Client: The target is a putative pterin-4-alpha-carbinolamine dehydratase from Cellulophaga.

Target sequence: MEALSILEIERILEQLDGWEYIDGAIETSFQFENFKEAFTIMTRIAFECEAQGHHPDWSNVYNSLHIRLNTHDVEGVTEKDFRLARAIESIVDSE

Starting antibody Fv: VH: QVQLVQSGAEVKKPGASVKVSCKASGYKKRVFIYNWMRQAPGQGLEWMGWIEEGPDETKYADKFQGRVTFTLDTSISTAYMELSRLRSDDTAVYYCARSLWFGTRMKYWGQGTLVTVSS VL: DVVMTQSPLSLPVTLGQPASISCRSSQSLVDSDDYTYLHWYLQKPGQSPQLLIYKDSNRASGVPDRFSGSGSGTDFTLKISRVEAEDVGVYYCMQGVEEPNTFGQGTKLEIK

Backbone model:
């Protein structure tokens, strides 16, 4: 599996609103109502990460959640990152 | 969908202040950078600065430092730009626009707010 | 401040013909992440600016493929392969590498 080219990444990002390619990863930030909501969403994302076998580099401070996705094996962004990003979007949208 | 709706046109006298609002609608939970620009009649676009949703940190172009303040009211998804000590050369259309990161593309723009400063 | 210089400032074009707009920056627009922070906007008469091209060459969603961007660190070009009536307006380049972010003066495209 190889890292996607910058052109491919930007093409996909035009169809994936809310994510940006920064420093070799795709990133997004969320702000929820409170810590309970943020942690609940993170928990649902965590189960999806285990199902896909792919995990984010992320941080949470109270109601804020920052997510950074890349594929360390190839030091770049792959289709695995976009698959997880789409699942994250679905989780956040559904609740 | 994300849409940015700005407050209506204003007429002000020199020395007054104006506060322009920029209300975001649509998808809520995402954090953005709100950029502010202005465009004097018949002239080009001028960047005024940004406010980062979340930490509420601000950056002002040096030209406006000391006269402009950006704020946010996240409870109603609204960004504000206040410009004080207005001069006739502050007459312009003022725009808000959102980006995901500093210096990146601004995909969503407000409709603009005409501020006229005349005696 | 990074100075952005557009040419031409006025561009009358016959319908169906190609158009080319140049933008030059006073310094490199390549940031430490190796991306080029040069964006193109179109402001149609009476409207807010709209994004056309971002990061040098990437077309925004919904922008026709007759629009293309290219360039290198300081010299950039926006091309329209066949001008249509809806392309009328003022085109701006903008840099996002340094604050204050700055725009070019604008290029007014008109149908002659």
């Amino acid at each position: 599996m190889e890292a996607l080219s910058i052109l491919e990444i930007e093409r996909i990002l035009e169809q994936l609103d809310g994510w940006e390619y920064i420093d070799g990863a795709i990133e997004t930030s969320f702000q929820f109502e409170n810590f309970k909501e943020a942690f609940t969403i993170m928990t649902r994302i965590a189960f999806e990460c285990e199902a896909q076998g792919h995990h984010p580099d992320w941080s949470n401070v109270y109601n804020s959640l920052h997510i950074r996705l890349n594929t360390h094996d190839v030091e770049g962004v792959t289709e695995k990152d976009f698959r997880l990003a789409r699942a994250i979007e679905s989780i956040v949208d559904s609740e | 969908q994300v849409q940015l709706v700005q407050s209506g046109a204003e007429v002000k006298k020199p020395g007054a202040s104006v506060k322009v609002s920029c209300k975001a609608s649509g998808y809520k939970k995402r954090v953005f950078i709100y950029n502010w620009m202005r465009q004097a009649p018949g002239q080009g676009l001028e960047w005024m600065g940004w406010i980062e949703e979340g930490p509420d940190e601000t950056k002002y172009a040096d030209k406006f430092q000391g006269r402009v303040t950006f704020t946010l009211d996240t409870s109603i998804s609204t960004a504000y730009m206040e410009l004080s000590r207005l001069r006739s050369d502050d007459t312009a259309v003022y725009y808000c626009a959102r980006s995901l990161w500093f210096g990146t593309r601004m995909k969503y723009w407000g409709q603009g707010t005409l501020v006229t400063v005349s005696s | 401040d990074v100075v952005m210089t557009q040419s031409p400032l006025s561009l009358p074009v016959t319908l169906g013909q190609p158009a080319s707009i140049s933008c030059r920056s006073s310094q490199s627009l390549v940031d430490s992440d190796d991306y080029t922070y040069l964006h193109w906007y179109l402001q149609k008469p009476g409207q807010s600016p709209q994004l056309l091209i971002y990061k040098d060459s990437n077309r925004a969603s919904g922008v026709p493929d007759r629009f293309s961007g290219s360039g290198s660190g300081t010299d950039f070009t926006l091309k329209i392969s066949r001008v249509e009536a809806e392309d009328v307006g003022v085109y701006y380049c903008m840099q996002g590498v340094e604050e204050p972010n700055t725009f070019g003066q604008g290029t007014k495209l008109e149908i002659k």

Consultant: Every structure and binding outcome here is predicted, and none is measured.

Client: With each chain numbered sequentially, how does the variant with heavy-chain V31I and light-chain Y35L bind compared with the starting design?

Consultant: It is predicted to bind more tightly and becomes the parent. Heavy-chain I31 keeps valine's backbone hydrogen bond to target S29 and its packing against S29, F30 and Q31. Light-chain L35, like the tyrosine, rests on target I6 and Y21. Heavy-chain R105 gains a salt bridge to target E10, and light-chain D33 a hydrogen bond to target D23's backbone. Neither change can be credited alone.

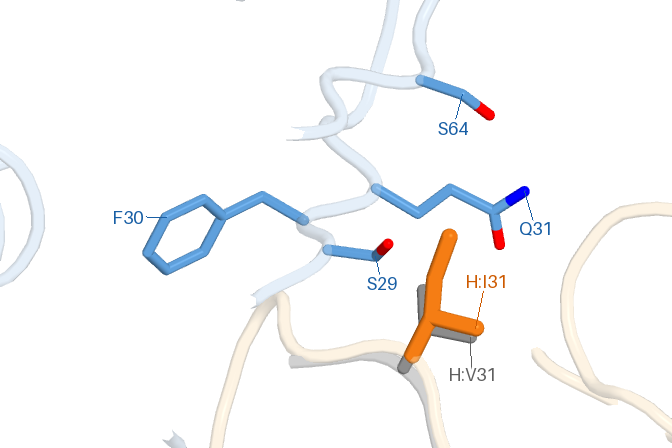
Heavy-chain V31I, with the old side chain gray, the new one orange, and target S29, F30 and Q31 blue. The close-ups each come from a single predicted structure, whose polar contacts are dashed; the text goes by what most predictions agree on, which may be fewer bonds.

Client: Does heavy-chain W101S strengthen or weaken the complex?

Consultant: Neither, in the prediction, so the parent stays. This CDR-H3 position trades packing against target I22 for a hydrogen bond to target E27, which may compensate for losing the ring.

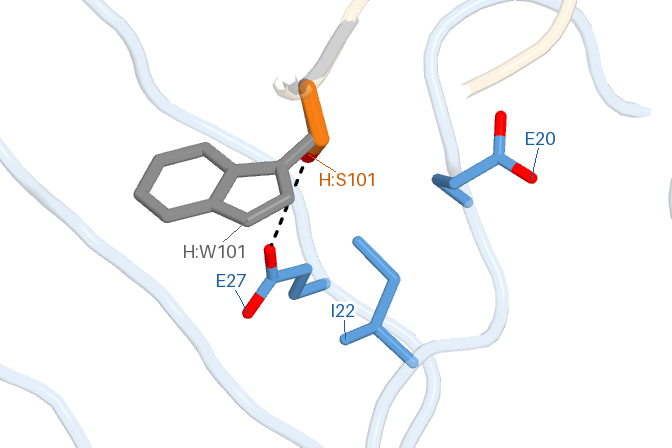
Heavy-chain W101S beside target E20, I22 and E27.

Client: Does binding get worse or better with heavy-chain L100N?

Consultant: Worse, the prediction says. Leucine in CDR-H3 lies against target G18, W19 and E20. Asparagine adds a hydrogen bond to E20 but leaves W19, and heavy-chain Y27 and T104 lose contacts. Despite gains elsewhere, nonpolar packing seems to suit this patch better.

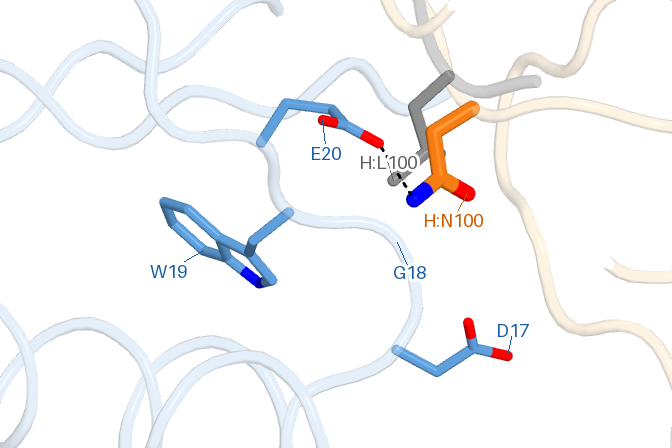
Heavy-chain L100N beside target G18, W19 and E20.

Client: Would heavy-chain K107D be preferred over the parent?

Consultant: No, neither is expected to bind better. Reversing this CDR-H3 charge replaces a salt bridge to target D17 with neighboring negative charges. Heavy-chain R98 picks up a bridge to that aspartate, possibly offsetting the cost.

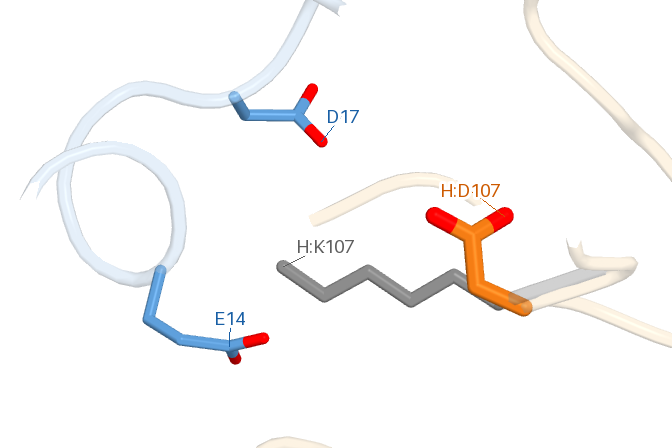
Heavy-chain K107D beside target E14 and D17.

Client: Does heavy-chain T104H give the target a stronger partner?

Consultant: No, a weaker one, as modelled. Histidine keeps this CDR-H3 position's packing against target E20 and adds a hydrogen bond to it. However, light-chain K55 loses its salt bridge to that glutamate, and light-chain D33 its bond to target D23. The larger ring may disturb more valuable interactions than it supplies.

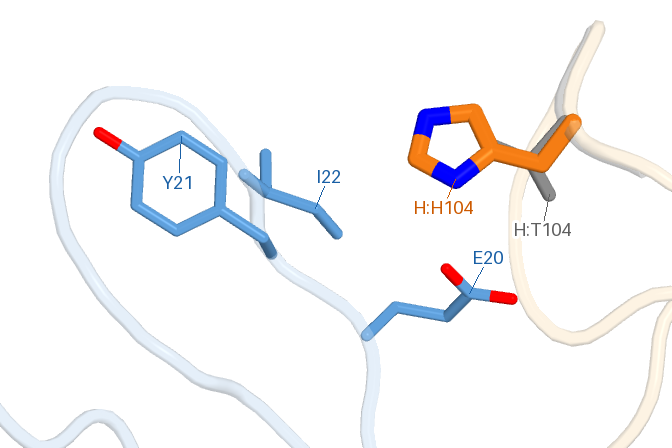
Heavy-chain T104H beside target E20, Y21 and I22.

Client: Following light-chain K55R, how does the binder compare with the parent?

Consultant: Its predicted binding is far worse. The CDR-L2 lysine bridges target E10 and E20 and hydrogen-bonds to target Y21's backbone. The arginine variant cannot be placed reliably, so its contacts are unknown. The charge is unchanged, so perhaps the bulkier tip does not fit.

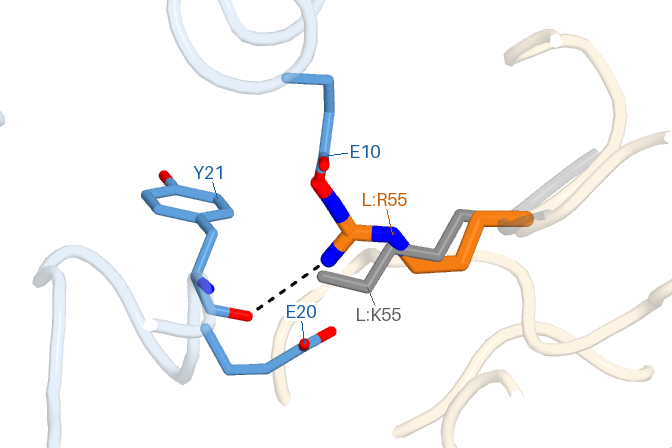
Light-chain K55R beside target E10, E20 and Y21.

Client: Describe how the heavy-chain Y27I variant binds compared with the parent.

Consultant: It is computed to bind about as well. The CDR-H1 tyrosine hydrogen-bonds to target D17 and the backbones of D17 and G18, whereas isoleucine only grazes D17. Those bonds appear dispensable. The parent still comes from the first step.

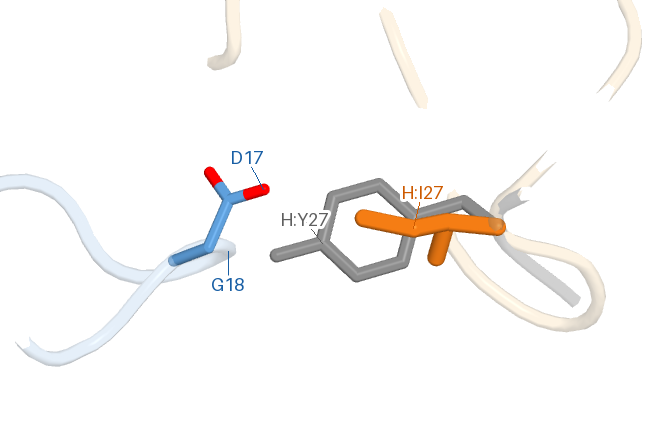
Heavy-chain Y27I beside target D17 and G18.

Client: Does heavy-chain E53N strengthen or weaken the complex?

Consultant: It strengthens the predicted complex, and this variant becomes the parent. The CDR-H2 glutamate only brushes target Q31, and asparagine has no lasting contact. Heavy-chain R98 gains a bridge to target D17, while heavy-chain Y27 loses contacts there and heavy-chain R105 loses its bridge to target E10. These contacts do not clearly explain the gain, though shedding negative charge may help against an acidic target.

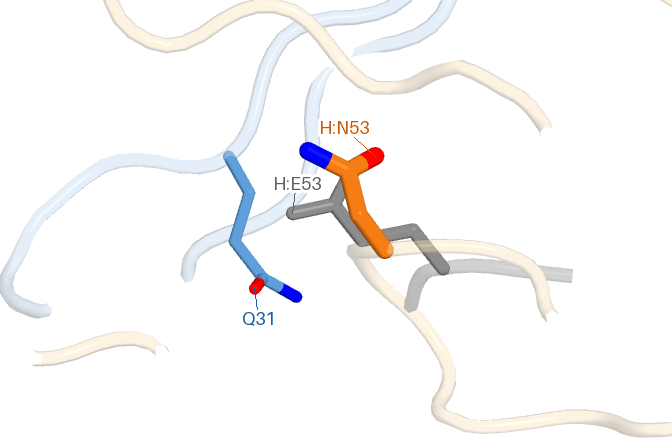
Heavy-chain E53N beside target Q31.

Client: Is binding worse or better with heavy-chain R30K?

Consultant: Worse, by prediction. Lysine preserves the CDR-H1 arginine's packing against target G18 and F30, hydrogen bond to T28 and salt bridge to E89, and even adds a bond to G18's backbone. The contacts leave the decline unexplained.

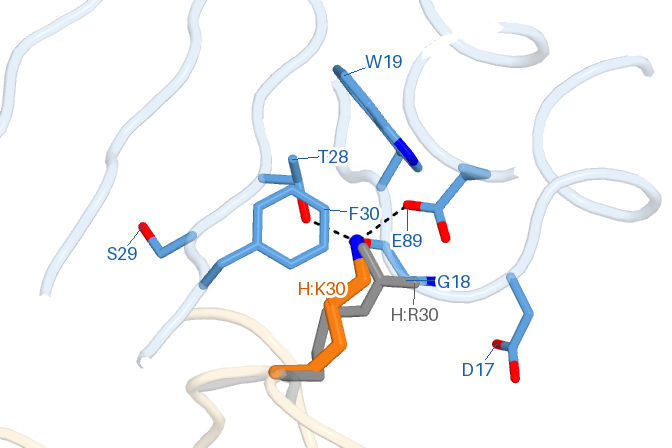
Heavy-chain R30K beside target G18, T28, F30 and E89.

Client: Would light-chain D33Y with light-chain S61A be preferred over the parent?

Consultant: No, their modelled binding is similar, and neither change is kept. In CDR-L1, tyrosine gives up aspartate's hydrogen bond to target D23's backbone but lies against both D23 and G24. In CDR-L2, alanine retains the bond to target E14, which uses the binder's backbone and needs no serine hydroxyl.

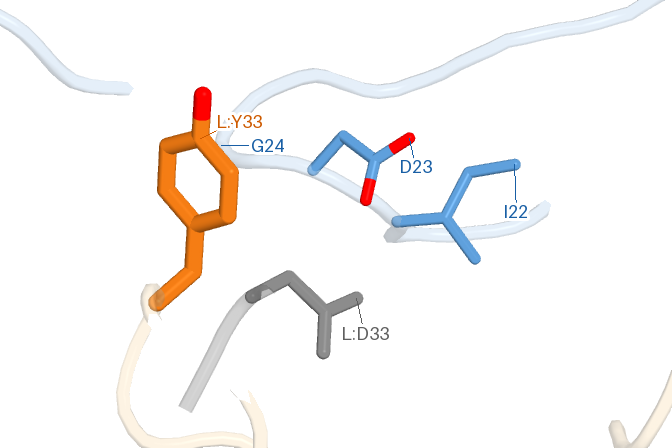
Light-chain D33Y beside target I22, D23 and G24.

Client: Does light-chain K55Y make a stronger partner for the target?

Consultant: No, a far weaker one is predicted. Tyrosine touches target E10 and hydrogen-bonds to E20, but both salt bridges and the bond to target Y21 disappear. Light-chain D33 also loses its hold on target D23. Together with the arginine result, this suggests the site needs both lysine's charge and its slender shape.

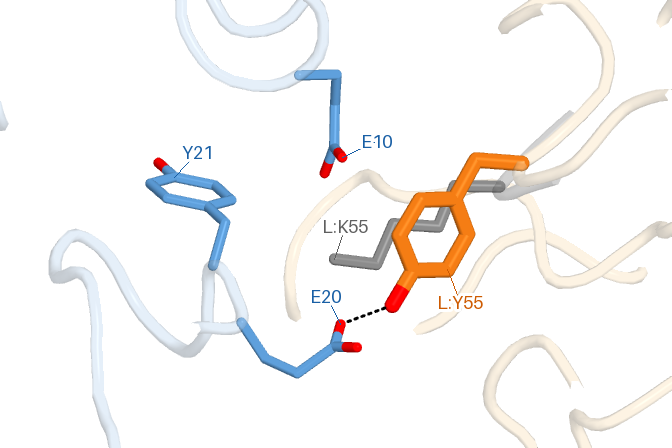
Light-chain K55Y beside target E10, E20 and Y21.

Client: Following heavy-chain Y108L and light-chain Y37D, how does the binder compare?

Consultant: It is expected to bind far worse. The CDR-H3 position loses its hydrogen bond to target D17, and the CDR-L1 position its faint contact with target I22. Target E20 also loses heavy-chain T104's packing and light-chain K55's bridge. The missing hydroxyl or the added acid could be responsible; this step cannot separate them.

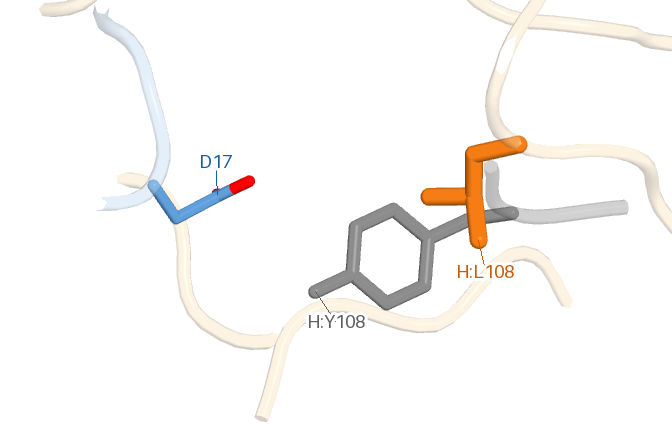
Heavy-chain Y108L beside target D17.

Client: Describe how the variant with heavy-chain G54A and Y108W binds.

Consultant: Far more weakly than the parent, as computed. Alanine in CDR-H2 settles against target Q31, which glycine hardly reaches. Tryptophan lies against target D17 without tyrosine's hydrogen bond, and the bridge to D17 passes from heavy-chain R98 to K107. Losing that bond or glycine's backbone freedom may matter, but neither is isolated.

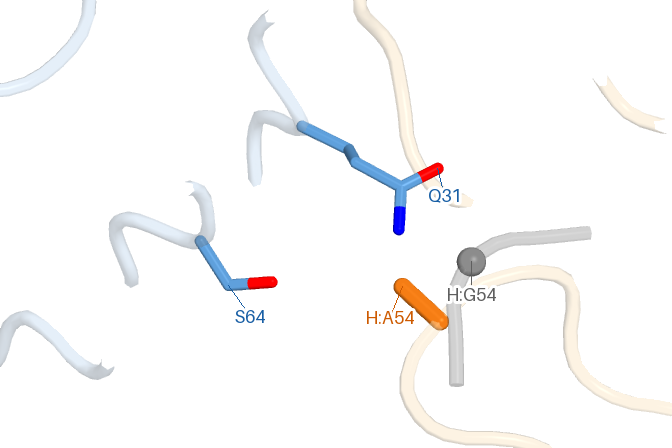
Heavy-chain G54A beside target Q31 and S64.

Client: Do heavy-chain N53Q and light-chain D33M strengthen or weaken the complex?

Consultant: They weaken it greatly in the prediction. The longer glutamine reaches target Q31 with a new hydrogen bond, while methionine stays against target D23 but loses the bond to its backbone. Heavy-chain R98 and K107 lose their bridges to target D17 and E14. Those losses may outweigh the new bond, though either change could be the cause.

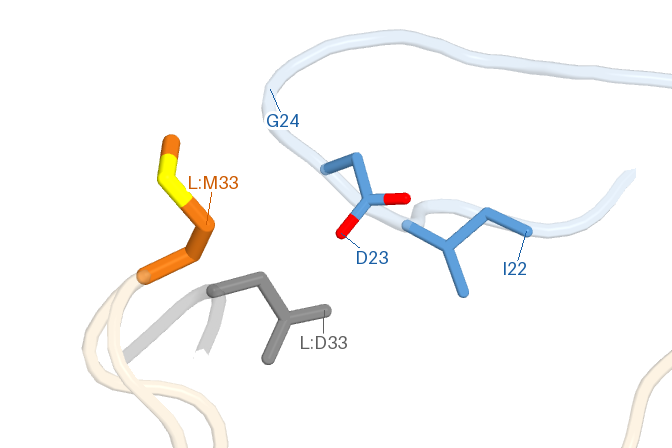
Light-chain D33M beside target I22, D23 and G24.

Client: Does binding get worse or better with light-chain Y54K and R59K?

Consultant: Most likely neither, according to the prediction, so the parent stays. At framework position 54, lysine replaces tyrosine's hydrogen bonds to target E10 and E14 with salt bridges. Position 59 in CDR-L2 still only skims target E14. The cost of stripping water from charged groups may cancel the added attraction.

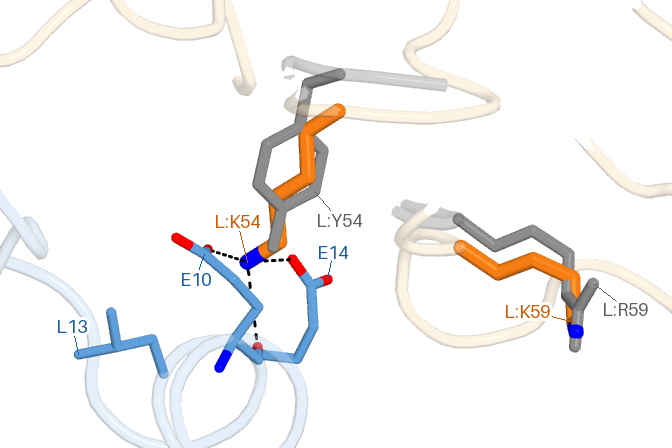
Light-chain Y54K and R59K beside target E10, L13 and E14.

Client: Would heavy-chain K28T be preferred over the parent?

Consultant: No, the parent is predicted to bind better. The CDR-H1 lysine only brushes target F30, V92 and D93, and threonine makes no steady contact. Salt bridges around target E14 and D17 also shift. Direct contacts explain little, but longer-range attraction to the acidic surface may count.

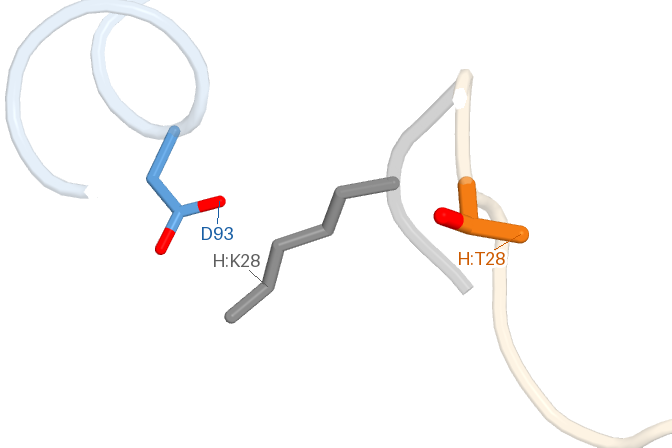
Heavy-chain K28T beside target D93.

Client: Does heavy-chain R105L give the target a stronger partner?

Consultant: No, a much weaker one, as modelled. The CDR-H3 arginine bridges target E14 and E20, while leucine finds no stable contact. Heavy-chain T104's packing and light-chain K55's bridge to target E20 also go, suggesting the arginine supports a wider network.

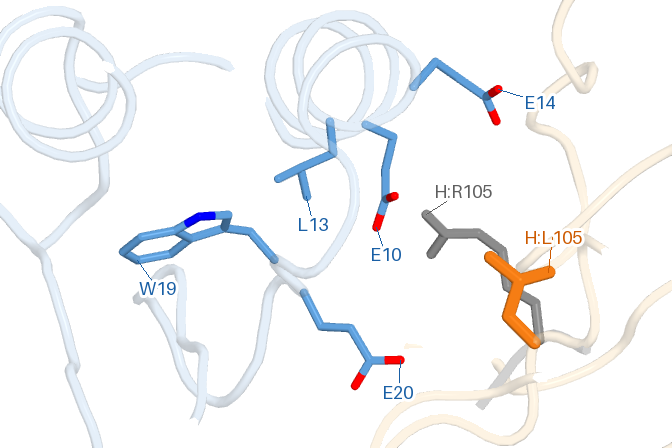
Heavy-chain R105L beside target E10, E14 and E20.

Client: Which design is best overall?

Consultant: The one carrying heavy-chain V31I and E53N with light-chain Y35L. It is predicted to bind far better than the start, with a confidently modelled interface.

Its sequence: VH: QVQLVQSGAEVKKPGASVKVSCKASGYKKRIFIYNWMRQAPGQGLEWMGWIENGPDETKYADKFQGRVTFTLDTSISTAYMELSRLRSDDTAVYYCARSLWFGTRMKYWGQGTLVTVSS VL: DVVMTQSPLSLPVTLGQPASISCRSSQSLVDSDDLTYLHWYLQKPGQSPQLLIYKDSNRASGVPDRFSGSGSGTDFTLKISRVEAEDVGVYYCMQGVEEPNTFGQGTKLEIK

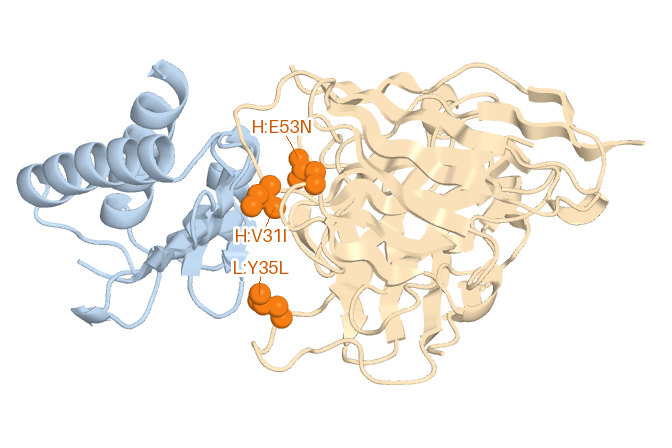
The final complex, with the target pale blue, the binder pale orange, and side chains that differ from the start as orange spheres.

Client: What does this target want from a binder?

Consultant: The predictions favor well-fitted positive side chains facing target E10, E14 and E20, above all lysine at light-chain 55 and arginine at heavy-chain 105. Nearby, they favor nonpolar leucine at heavy-chain 100 and compact threonine at 104. Tyrosine at heavy-chain 108 seems worth keeping for target D17, though that evidence comes from paired changes.

Heavy-chain K29 and I31 pair backbone to backbone with the target strand at Q31 and S29. Beside them, the predictions prefer arginine at heavy-chain 30, facing target E89, and lysine at heavy-chain 28. They also prefer neutral asparagine to glutamate at heavy-chain 53, and favor heavy-chain I31 and light-chain L35 as a pair. Heavy-chain 27, 101 and 107 tolerate the changes tried.

They argue against crowding target E20, removing its positive partners, or treating lysine and arginine as interchangeable. An extra hydrogen bond does not improve predicted binding in the steps where it comes at the expense of established packing or salt bridges.